The site on the small subunit of bacterial acetolactate synthase posed a problem of mixed charge. Arginines lay interspersed with glutamates and aspartates, beside a short hydrophobic stretch of leucine and methionine, so a charged side chain approaching one partner risked meeting a like charge nearby.

Target sequence: MNQYQLSVNAHYRPEILERILRVVRHRGFRVNAMTMGQPAEADAISIEMTVSSLRSVELLSVQLTKLMDVTSVQVK

Starting antibody Fv: VH: QITLKESGPTLVKPTQTLTLTCTVSGFSLTRWGVHWIRQPPGKALEWLGVIYSKGQKYYNAAFMSRLTITKDNSKNQVVLTMNNMDPVDTATYYCARQGSDTTALGYWGQGTLVTVSS VL: DIQMTQSPSSLSASVGDRVTITCKASQDIEDALAWYQQKPGKAPKLLIYDAENLETGVPDRFSGSGYGTDFTFTISSLQPEDIATYFCQQSLLAPMTFGQGTKLEIK

A model of the two together, with the target as the first chain:
Amino acid sequence: MNQYQLSVNAHYRPEILERILRVVRHRGFRVNAMTMGQPAEADAISIEMTVSSLRSVELLSVQLTKLMDVTSVQVK
Amino acid sequence: QITLKESGPTLVKPTQTLTLTCTVSGFSLTRWGVHWIRQPPGKALEWLGVIYSKGQKYYNAAFMSRLTITKDNSKNQVVLTMNNMDPVDTATYYCARQGSDTTALGYWGQGTLVTVSS
Amino acid sequence: DIQMTQSPSSLSASVGDRVTITCKASQDIEDALAWYQQKPGKAPKLLIYDAENLETGVPDRFSGSGYGTDFTFTISSLQPEDIATYFCQQSLLAPMTFGQGTKLEIK
């Protein structure tokens, strides 16, 4: 079981957190820690996550990037 | 009042590059992304891509080898560039913005018909 | 890519009829489904967003329902001005994809 740090940036929408978390779950990742904040630009959202899985985090990153309004995904 | 308007050439020859400009009003490109969509005559709508408020882009893979979307926030303009046009690219081209509370496209330009022929 | 399949491709109905159009997604799109009306020579007009929410200014004879893969659009009592082509669209995952459309005619 490997642990990874993800930084996800998105345009804010009420449902965006739910949609991000659903992708993480469907790809077989456990969320161990998460913080959510708004950067200085009011229409943006930043999510920092610690996740773990036996699966490839690179594949998760690709799927998250396909979500509408997700603007960047960075594996730290 | 939120508006989007497409402008550019209506006739393009095969192999040439199409450049269309979407001029927006009533909202800021620093806070909203703009989508490009096209509709071949009598056919379904095709999503081409989006440029997000911070300048990040996502293109439909079917077009990404010849598609570029750029913007100038201060001019309220988003520019679509599509290389190597072919008669099958004949379509009405639209720019659009999401609704305030949805990913659905609530605001559309009037569209511009681009014909690709000799 | 997520394929959107509409049914029927065309239909003819009388003023006052209840009209139903269905849309099926090739994979789960939650409620990220919109319905548009398009009249000849015009841009699409958003009617329903997030499966069931009426866009501002849209008459309440239009409604939508569904979640996941199966969605329904209904006109409760068809009016003459409702002659148009209707499209569903998913906006969960890029690329956004549209149904092929349903052409609605009177008679």

All structures and binding effects described here came from computation, not from measurement. Binder residues are marked HC (heavy chain) or LC (light chain), and numbering is sequential along each chain.

In the starting model, LC Asp28, Glu30 and Asp31 faced target Arg19 and Arg22. LC CDR3 lay along target Lys66 to Met68, HC CDR2 covered target Asp69 and Thr71, and the HC CDR3 backbone hydrogen-bonded to target Arg13. This design was the first reference, meaning the best design so far, on which each candidate was built and against which it was judged.

Candidate 1 changed HC glutamine 56 to threonine and HC glycine 99 to tyrosine, which was predicted to be highly detrimental to binding. HC Gln56 had rested on target Thr71, and HC Gly99 had only grazed target Arg13. No reliable pose emerged. An aromatic ring may have crowded the loop, but the two mutations were not separated.

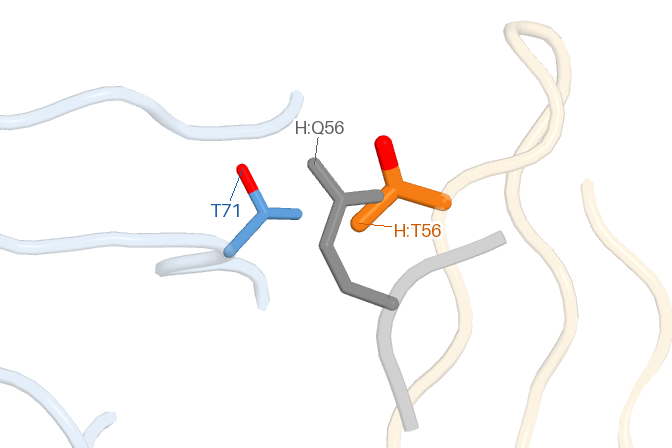
HC glutamine 56 to threonine beside target Thr71, with the old side chain gray, the new one orange and the target blue. Each close-up shows one of several predicted models, with close polar atoms joined by dashes; the text counts only contacts that most of the models share.

Candidate 2 changed HC tyrosine 58 to asparagine and LC leucine 93 to methionine. Next to the reference, it was predicted to bind about equally well, and it was not kept. HC Asn58 only brushed target Thr65, where tyrosine had packed against Thr65 and Lys66. LC Met93 preserved the packing on target Lys66 and Leu67, as a similarly hydrophobic side chain might.

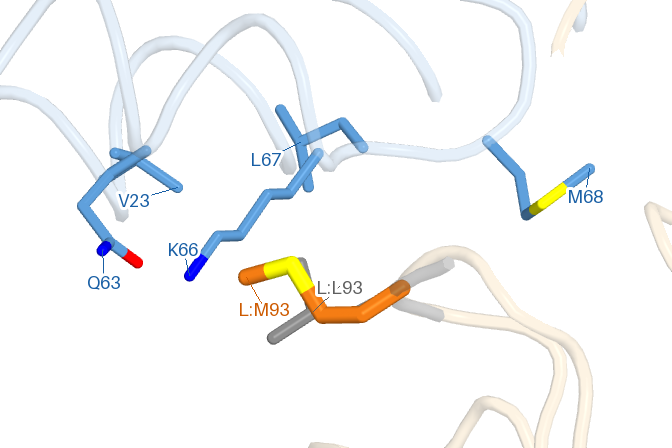
LC leucine 93 to methionine, with target Lys66, Leu67 and Met68.

In candidate 3, when HC threonine 102 went to asparagine and LC leucine 93 to valine, computed binding stayed roughly flat, and the reference stood. HC Asn102 kept the hydrogen bond to target Arg13, which ran through the binder's backbone, and LC Val93 still met target Lys66 and Leu67. Elsewhere, a salt bridge gained between LC Asp50 and target Arg19 may have offset one lost between HC Arg31 and target Asp43.

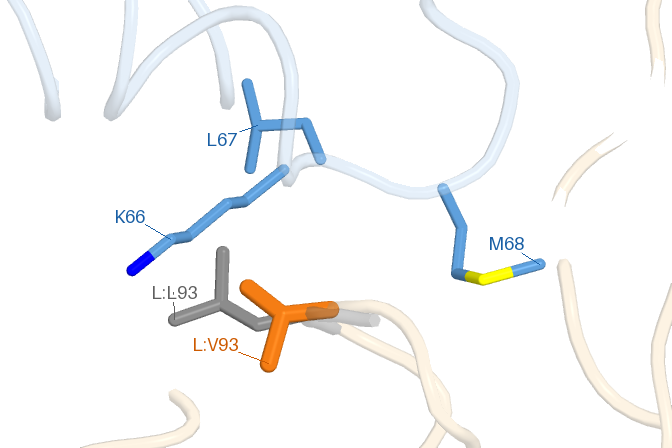
LC leucine 93 to valine, with target Lys66, Leu67 and Met68.

In candidate 4, LC alanine 32 to tyrosine, predicted recognition of the target was far poorer. The alanine had made only marginal contact with target Arg19, and the variant could not be placed with confidence. This single mutation suggested that there was too little room for a large ring.

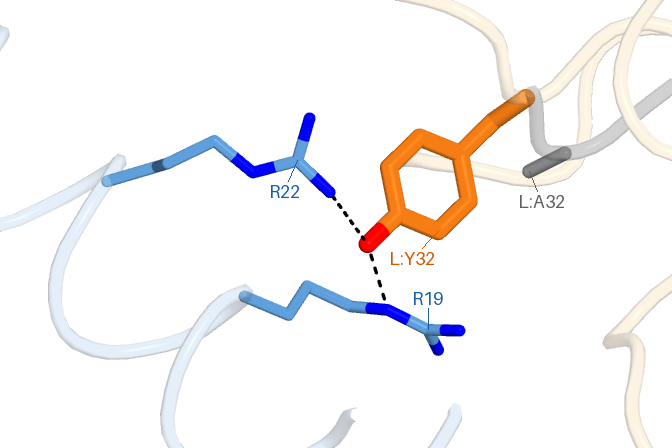
LC alanine 32 to tyrosine, near target Arg19 and Arg22.

With HC threonine 102 to glutamate and LC methionine 96 to isoleucine applied in candidate 5, modelled binding was reduced. The HC Thr102 backbone had bonded to target Arg13, and LC Met96 had lain against target Met68. Without a trustworthy pose, the contacts could not explain the loss.

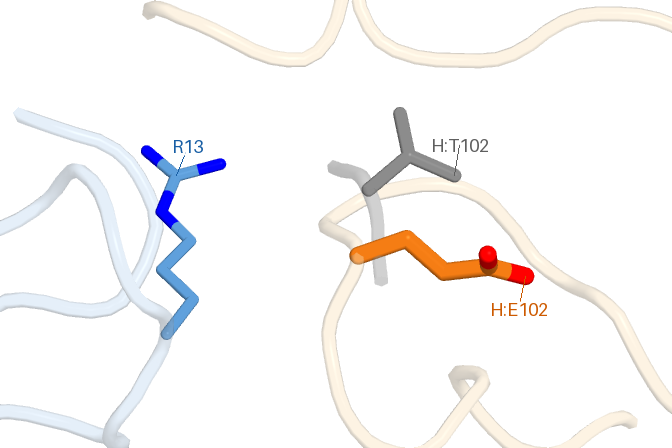
HC threonine 102 to glutamate, beside target Arg13.

Candidate 6 combined HC glutamine 98 to asparagine with LC leucine 92 to tryptophan, a pair computed to be strongly detrimental to binding. HC Gln98 had hydrogen-bonded to target Asp69, while LC Leu92 had packed between target Arg19 and Leu67 and paired its backbone with Met68. No dependable pose resulted. Shorter reach at the first position or extra bulk at the second could have been responsible.

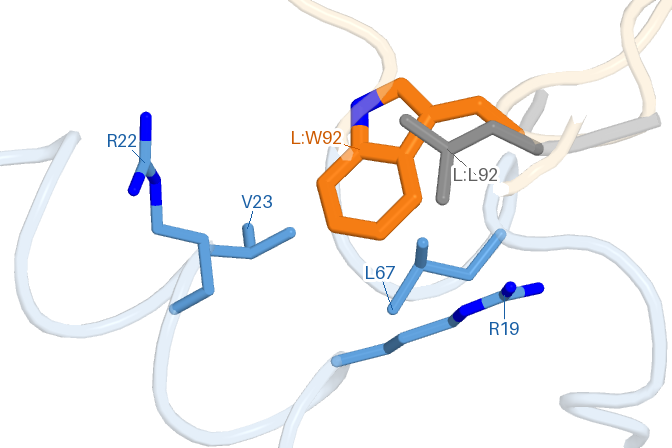
LC leucine 92 to tryptophan, among target Arg19, Arg22, Val23 and Leu67.

Candidate 7, HC tyrosine 52 to isoleucine, was predicted to bind far worse than the reference. The tyrosine had covered target Asp69 and Thr71 and hydrogen-bonded to the Asp69 backbone. The variant's placement was uncertain, but a branched aliphatic side chain probably could not substitute for the broad phenol ring.

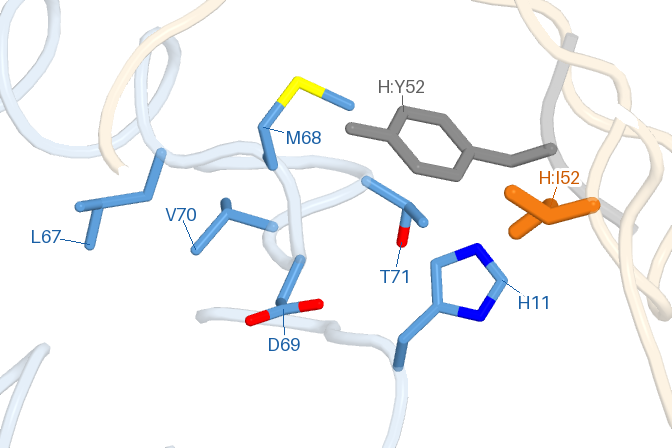
HC tyrosine 52 to isoleucine, with target His11, Asp69 and Thr71.

When candidate 8 took LC glutamate 30 to arginine and LC alanine 32 to leucine, expected binding went down sharply. LC Glu30 had formed salt bridges with target Arg19 and Arg22, despite nearby Glu18. No convincing pose was obtained. The charge reversal plausibly turned attraction into repulsion, though LC Leu32 may also have crowded target Arg19.

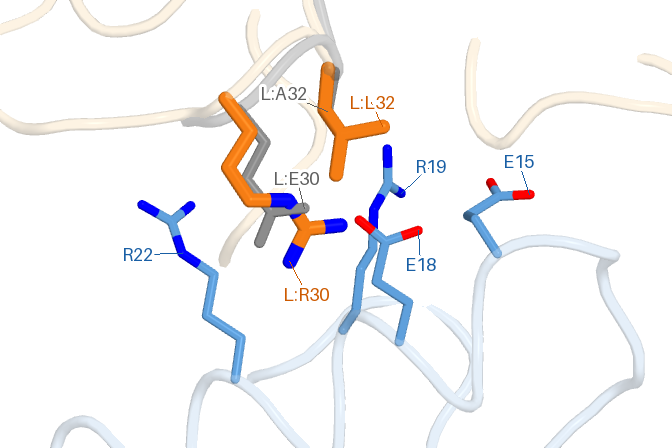
LC glutamate 30 to arginine and LC alanine 32 to leucine, laid onto the earlier pose beside target Glu15, Glu18, Arg19 and Arg22.

In candidate 9, HC glutamine 98 to arginine with LC aspartate 31 to lysine, predicted recognition was better, and both mutations entered the reference. HC Arg98 replaced a hydrogen bond to target Asp69 with a salt bridge and packed against His11, although it approached the like charge of Arg13. LC Lys31 gave up the salt bridge to target Arg19 and found no steady partner. HC Gln56 gained contacts with target Ser72 and Val73, while HC Tyr52 lost its hold on target Asp69. The arginine seemed the likelier source of the gain, but it was not tested alone.

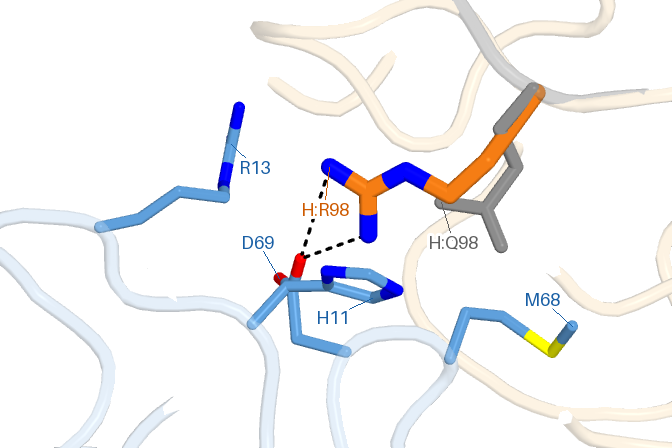
HC glutamine 98 to arginine, with the old binder laid onto the new pose near target His11, Arg13, Met68 and Asp69.

With HC aspartate 101 to glycine applied in candidate 10, modelled binding was enhanced, and this became the reference. The aspartate had sat close to target Asp43. Glycine kept the backbone hydrogen bond to target Arg13 and added one to Asp43, so relief of repulsion between carboxylates was a reasonable explanation. HC Arg98 also traded its salt bridge with target Asp69 for hydrogen bonds to His11 and the Ala42 backbone.

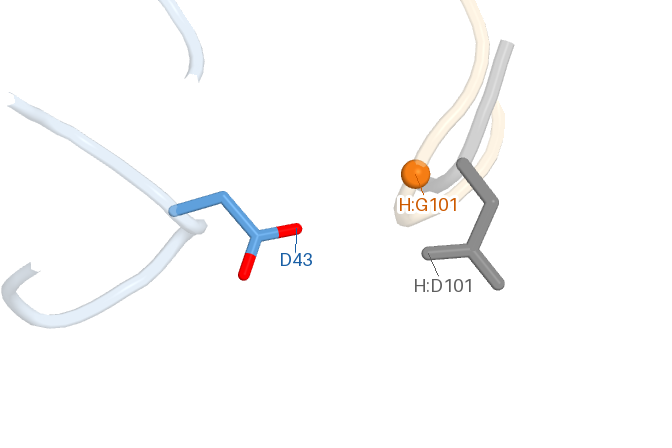
HC aspartate 101 to glycine, beside target Asp43.

Candidate 11 changed HC tyrosine 52 to phenylalanine and LC alanine 94 to glutamate, which was very detrimental to predicted binding. HC Phe52 still met target Thr71 and added His11, and LC Glu94 kept its backbone bond to target Lys66 while also packing against it. These local contacts did not explain the drop. Losses farther away, of HC Arg31 with target Glu41 and HC Trp32 with target Ala42, may have contributed.

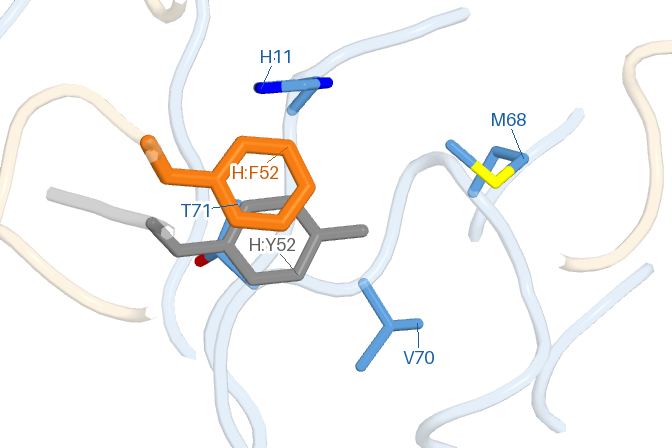
HC tyrosine 52 to phenylalanine, with target His11, Met68, Val70 and Thr71.

Candidate 12, HC arginine 98 to tyrosine with LC leucine 92 to methionine, was computed to bind much worse than the reference. HC Tyr98 packed on target His11 and Asp69 and hydrogen-bonded to the latter, but lacked the arginine's bonds to His11 and Ala42. HC Gly101 also let go of target Arg13. Because LC Met92 retained the leucine's contacts, suspicion fell on the tyrosine, without proof.

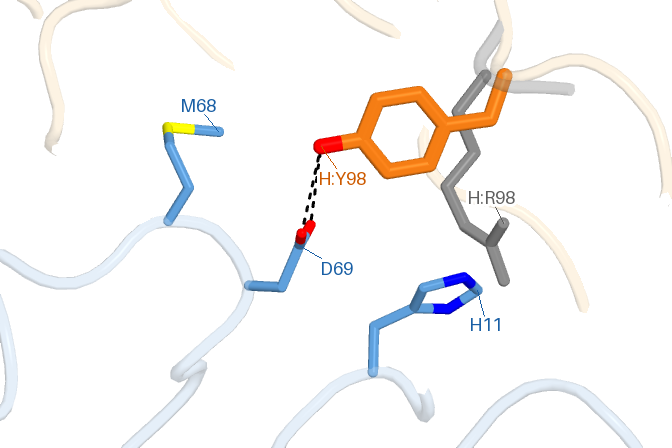
HC arginine 98 to tyrosine, with the old binder laid onto the new pose near target His11, Met68 and Asp69.

When LC leucine 93 went to valine and LC alanine 94 to tryptophan in candidate 13, expected binding fell steeply. Both positions kept their contacts, and the tryptophan added packing on target Lys66 and Met68. However, HC Tyr58 lost target Lys66, and HC Arg31 lost its salt bridge to target Glu41. The valine had been tolerated in candidate 3, so bulk at LC position 94 was the more likely cause.

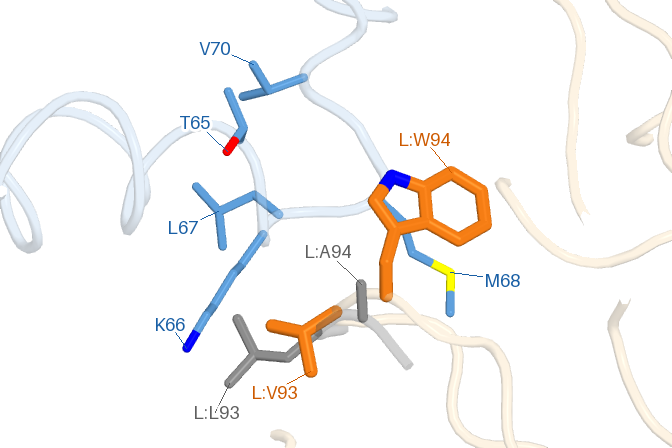
LC alanine 94 to tryptophan and LC leucine 93 to valine, along target Thr65, Lys66, Leu67 and Met68.

In candidate 14, LC lysine 31 to leucine, predicted recognition was essentially intact, and the reference was retained. The lysine had only skimmed target Glu15, and leucine made no lasting contact. Positive charge here apparently contributed little in this background.

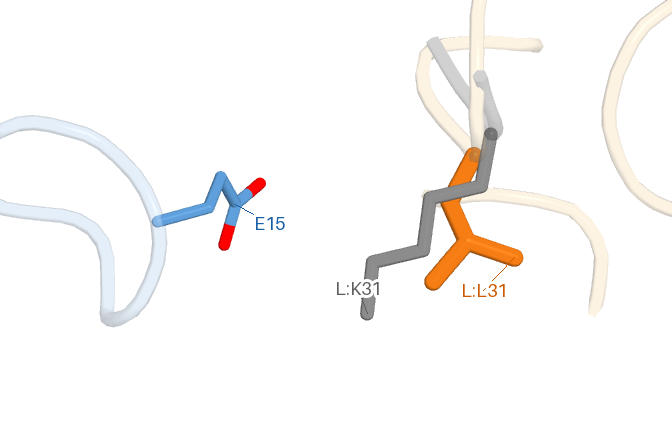
LC lysine 31 to leucine, near target Glu15.

With HC glutamine 56 to valine applied in candidate 15, modelled binding was roughly maintained, and the mutation was not carried forward. Packing on target Ser72 dwindled to glancing contact with Thr71 and Ser72, and HC Tyr58 came away from target Lys66. This edge of the interface seemed forgiving.

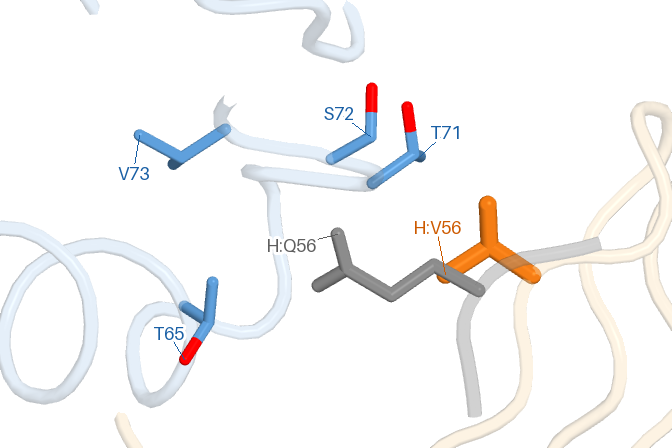
HC glutamine 56 to valine, with target Thr65, Thr71, Ser72 and Val73.

Candidate 16 changed HC threonine 103 to leucine and LC methionine 96 to isoleucine, which was detrimental to computed binding. HC Leu103 still lay against target Met68 and Asp69, and LC Ile96 against Met68, but HC Arg31 lost target Glu41. The isoleucine had also appeared in candidate 5, hinting that flexible methionine fitted better, though neither candidate isolated it.

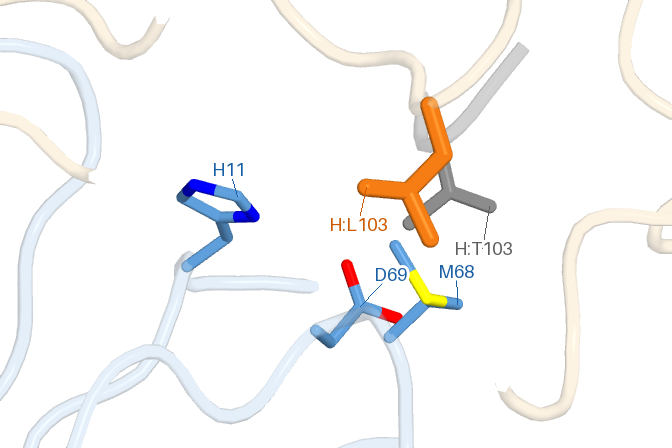
HC threonine 103 to leucine, with target His11, Met68 and Asp69.

Candidate 17, HC serine 53 to asparagine with LC alanine 32 to aspartate, was predicted to bind far better than the reference and replaced it. Where alanine had scarcely reached target Arg19, LC Asp32 formed salt bridges with both Arg13 and Arg19, despite nearby Glu15 and Asp69. HC Asn53 lightly touched target His11 and Thr71, where serine had lacked a steady contact. HC Arg98 exchanged its hydrogen bonds for the earlier salt bridge to target Asp69, and HC Gly101 lost its bond to target Arg13. A short carboxylate between two arginines was the most plausible source of the gain, although a share for the asparagine could not be excluded.

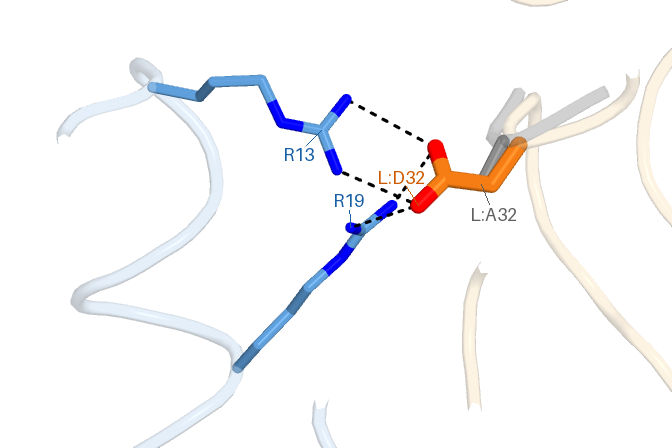
LC alanine 32 to aspartate, with target Arg13 and Arg19.

Candidate 17 was the best design overall, with a confidently modelled interface and far better predicted binding than the start. It carried HC Asn53, Arg98 and Gly101, together with LC Lys31 and Asp32.

Final sequence: VH: QITLKESGPTLVKPTQTLTLTCTVSGFSLTRWGVHWIRQPPGKALEWLGVIYNKGQKYYNAAFMSRLTITKDNSKNQVVLTMNNMDPVDTATYYCARRGSGTTALGYWGQGTLVTVSS VL: DIQMTQSPSSLSASVGDRVTITCKASQDIEKDLAWYQQKPGKAPKLLIYDAENLETGVPDRFSGSGYGTDFTFTISSLQPEDIATYFCQQSLLAPMTFGQGTKLEIK

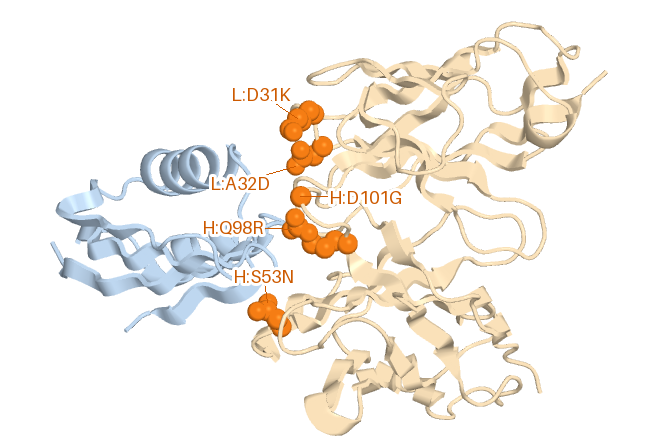
The whole final complex, with the target pale blue, the binder pale orange and side chains that differ from the start as orange spheres.

Taken together, the predictions favored charges matched to their immediate neighbors. Acidic side chains at LC 30 and 32 served the target's Arg13, Arg19 and Arg22, arginine at HC 98 reached target His11 and Asp69, and glycine at HC 101 avoided a like charge beside target Asp43. Along target Lys66 to Met68, they favored leucine at LC 92, a modest hydrophobic residue at LC 93, alanine at LC 94 and methionine at LC 96, with LC 92 and 94 supplying backbone hydrogen bonds. Tyrosine was preferred at HC 52, over target Thr71, whereas HC 56 and LC 31 allowed some freedom.

The predictions most directly disfavored tyrosine at LC 32 and isoleucine at HC 52. On the weaker evidence of paired mutations, they also argued against positive charge at LC 30, isoleucine at LC 96, and larger side chains at LC 92, LC 94 or HC 99.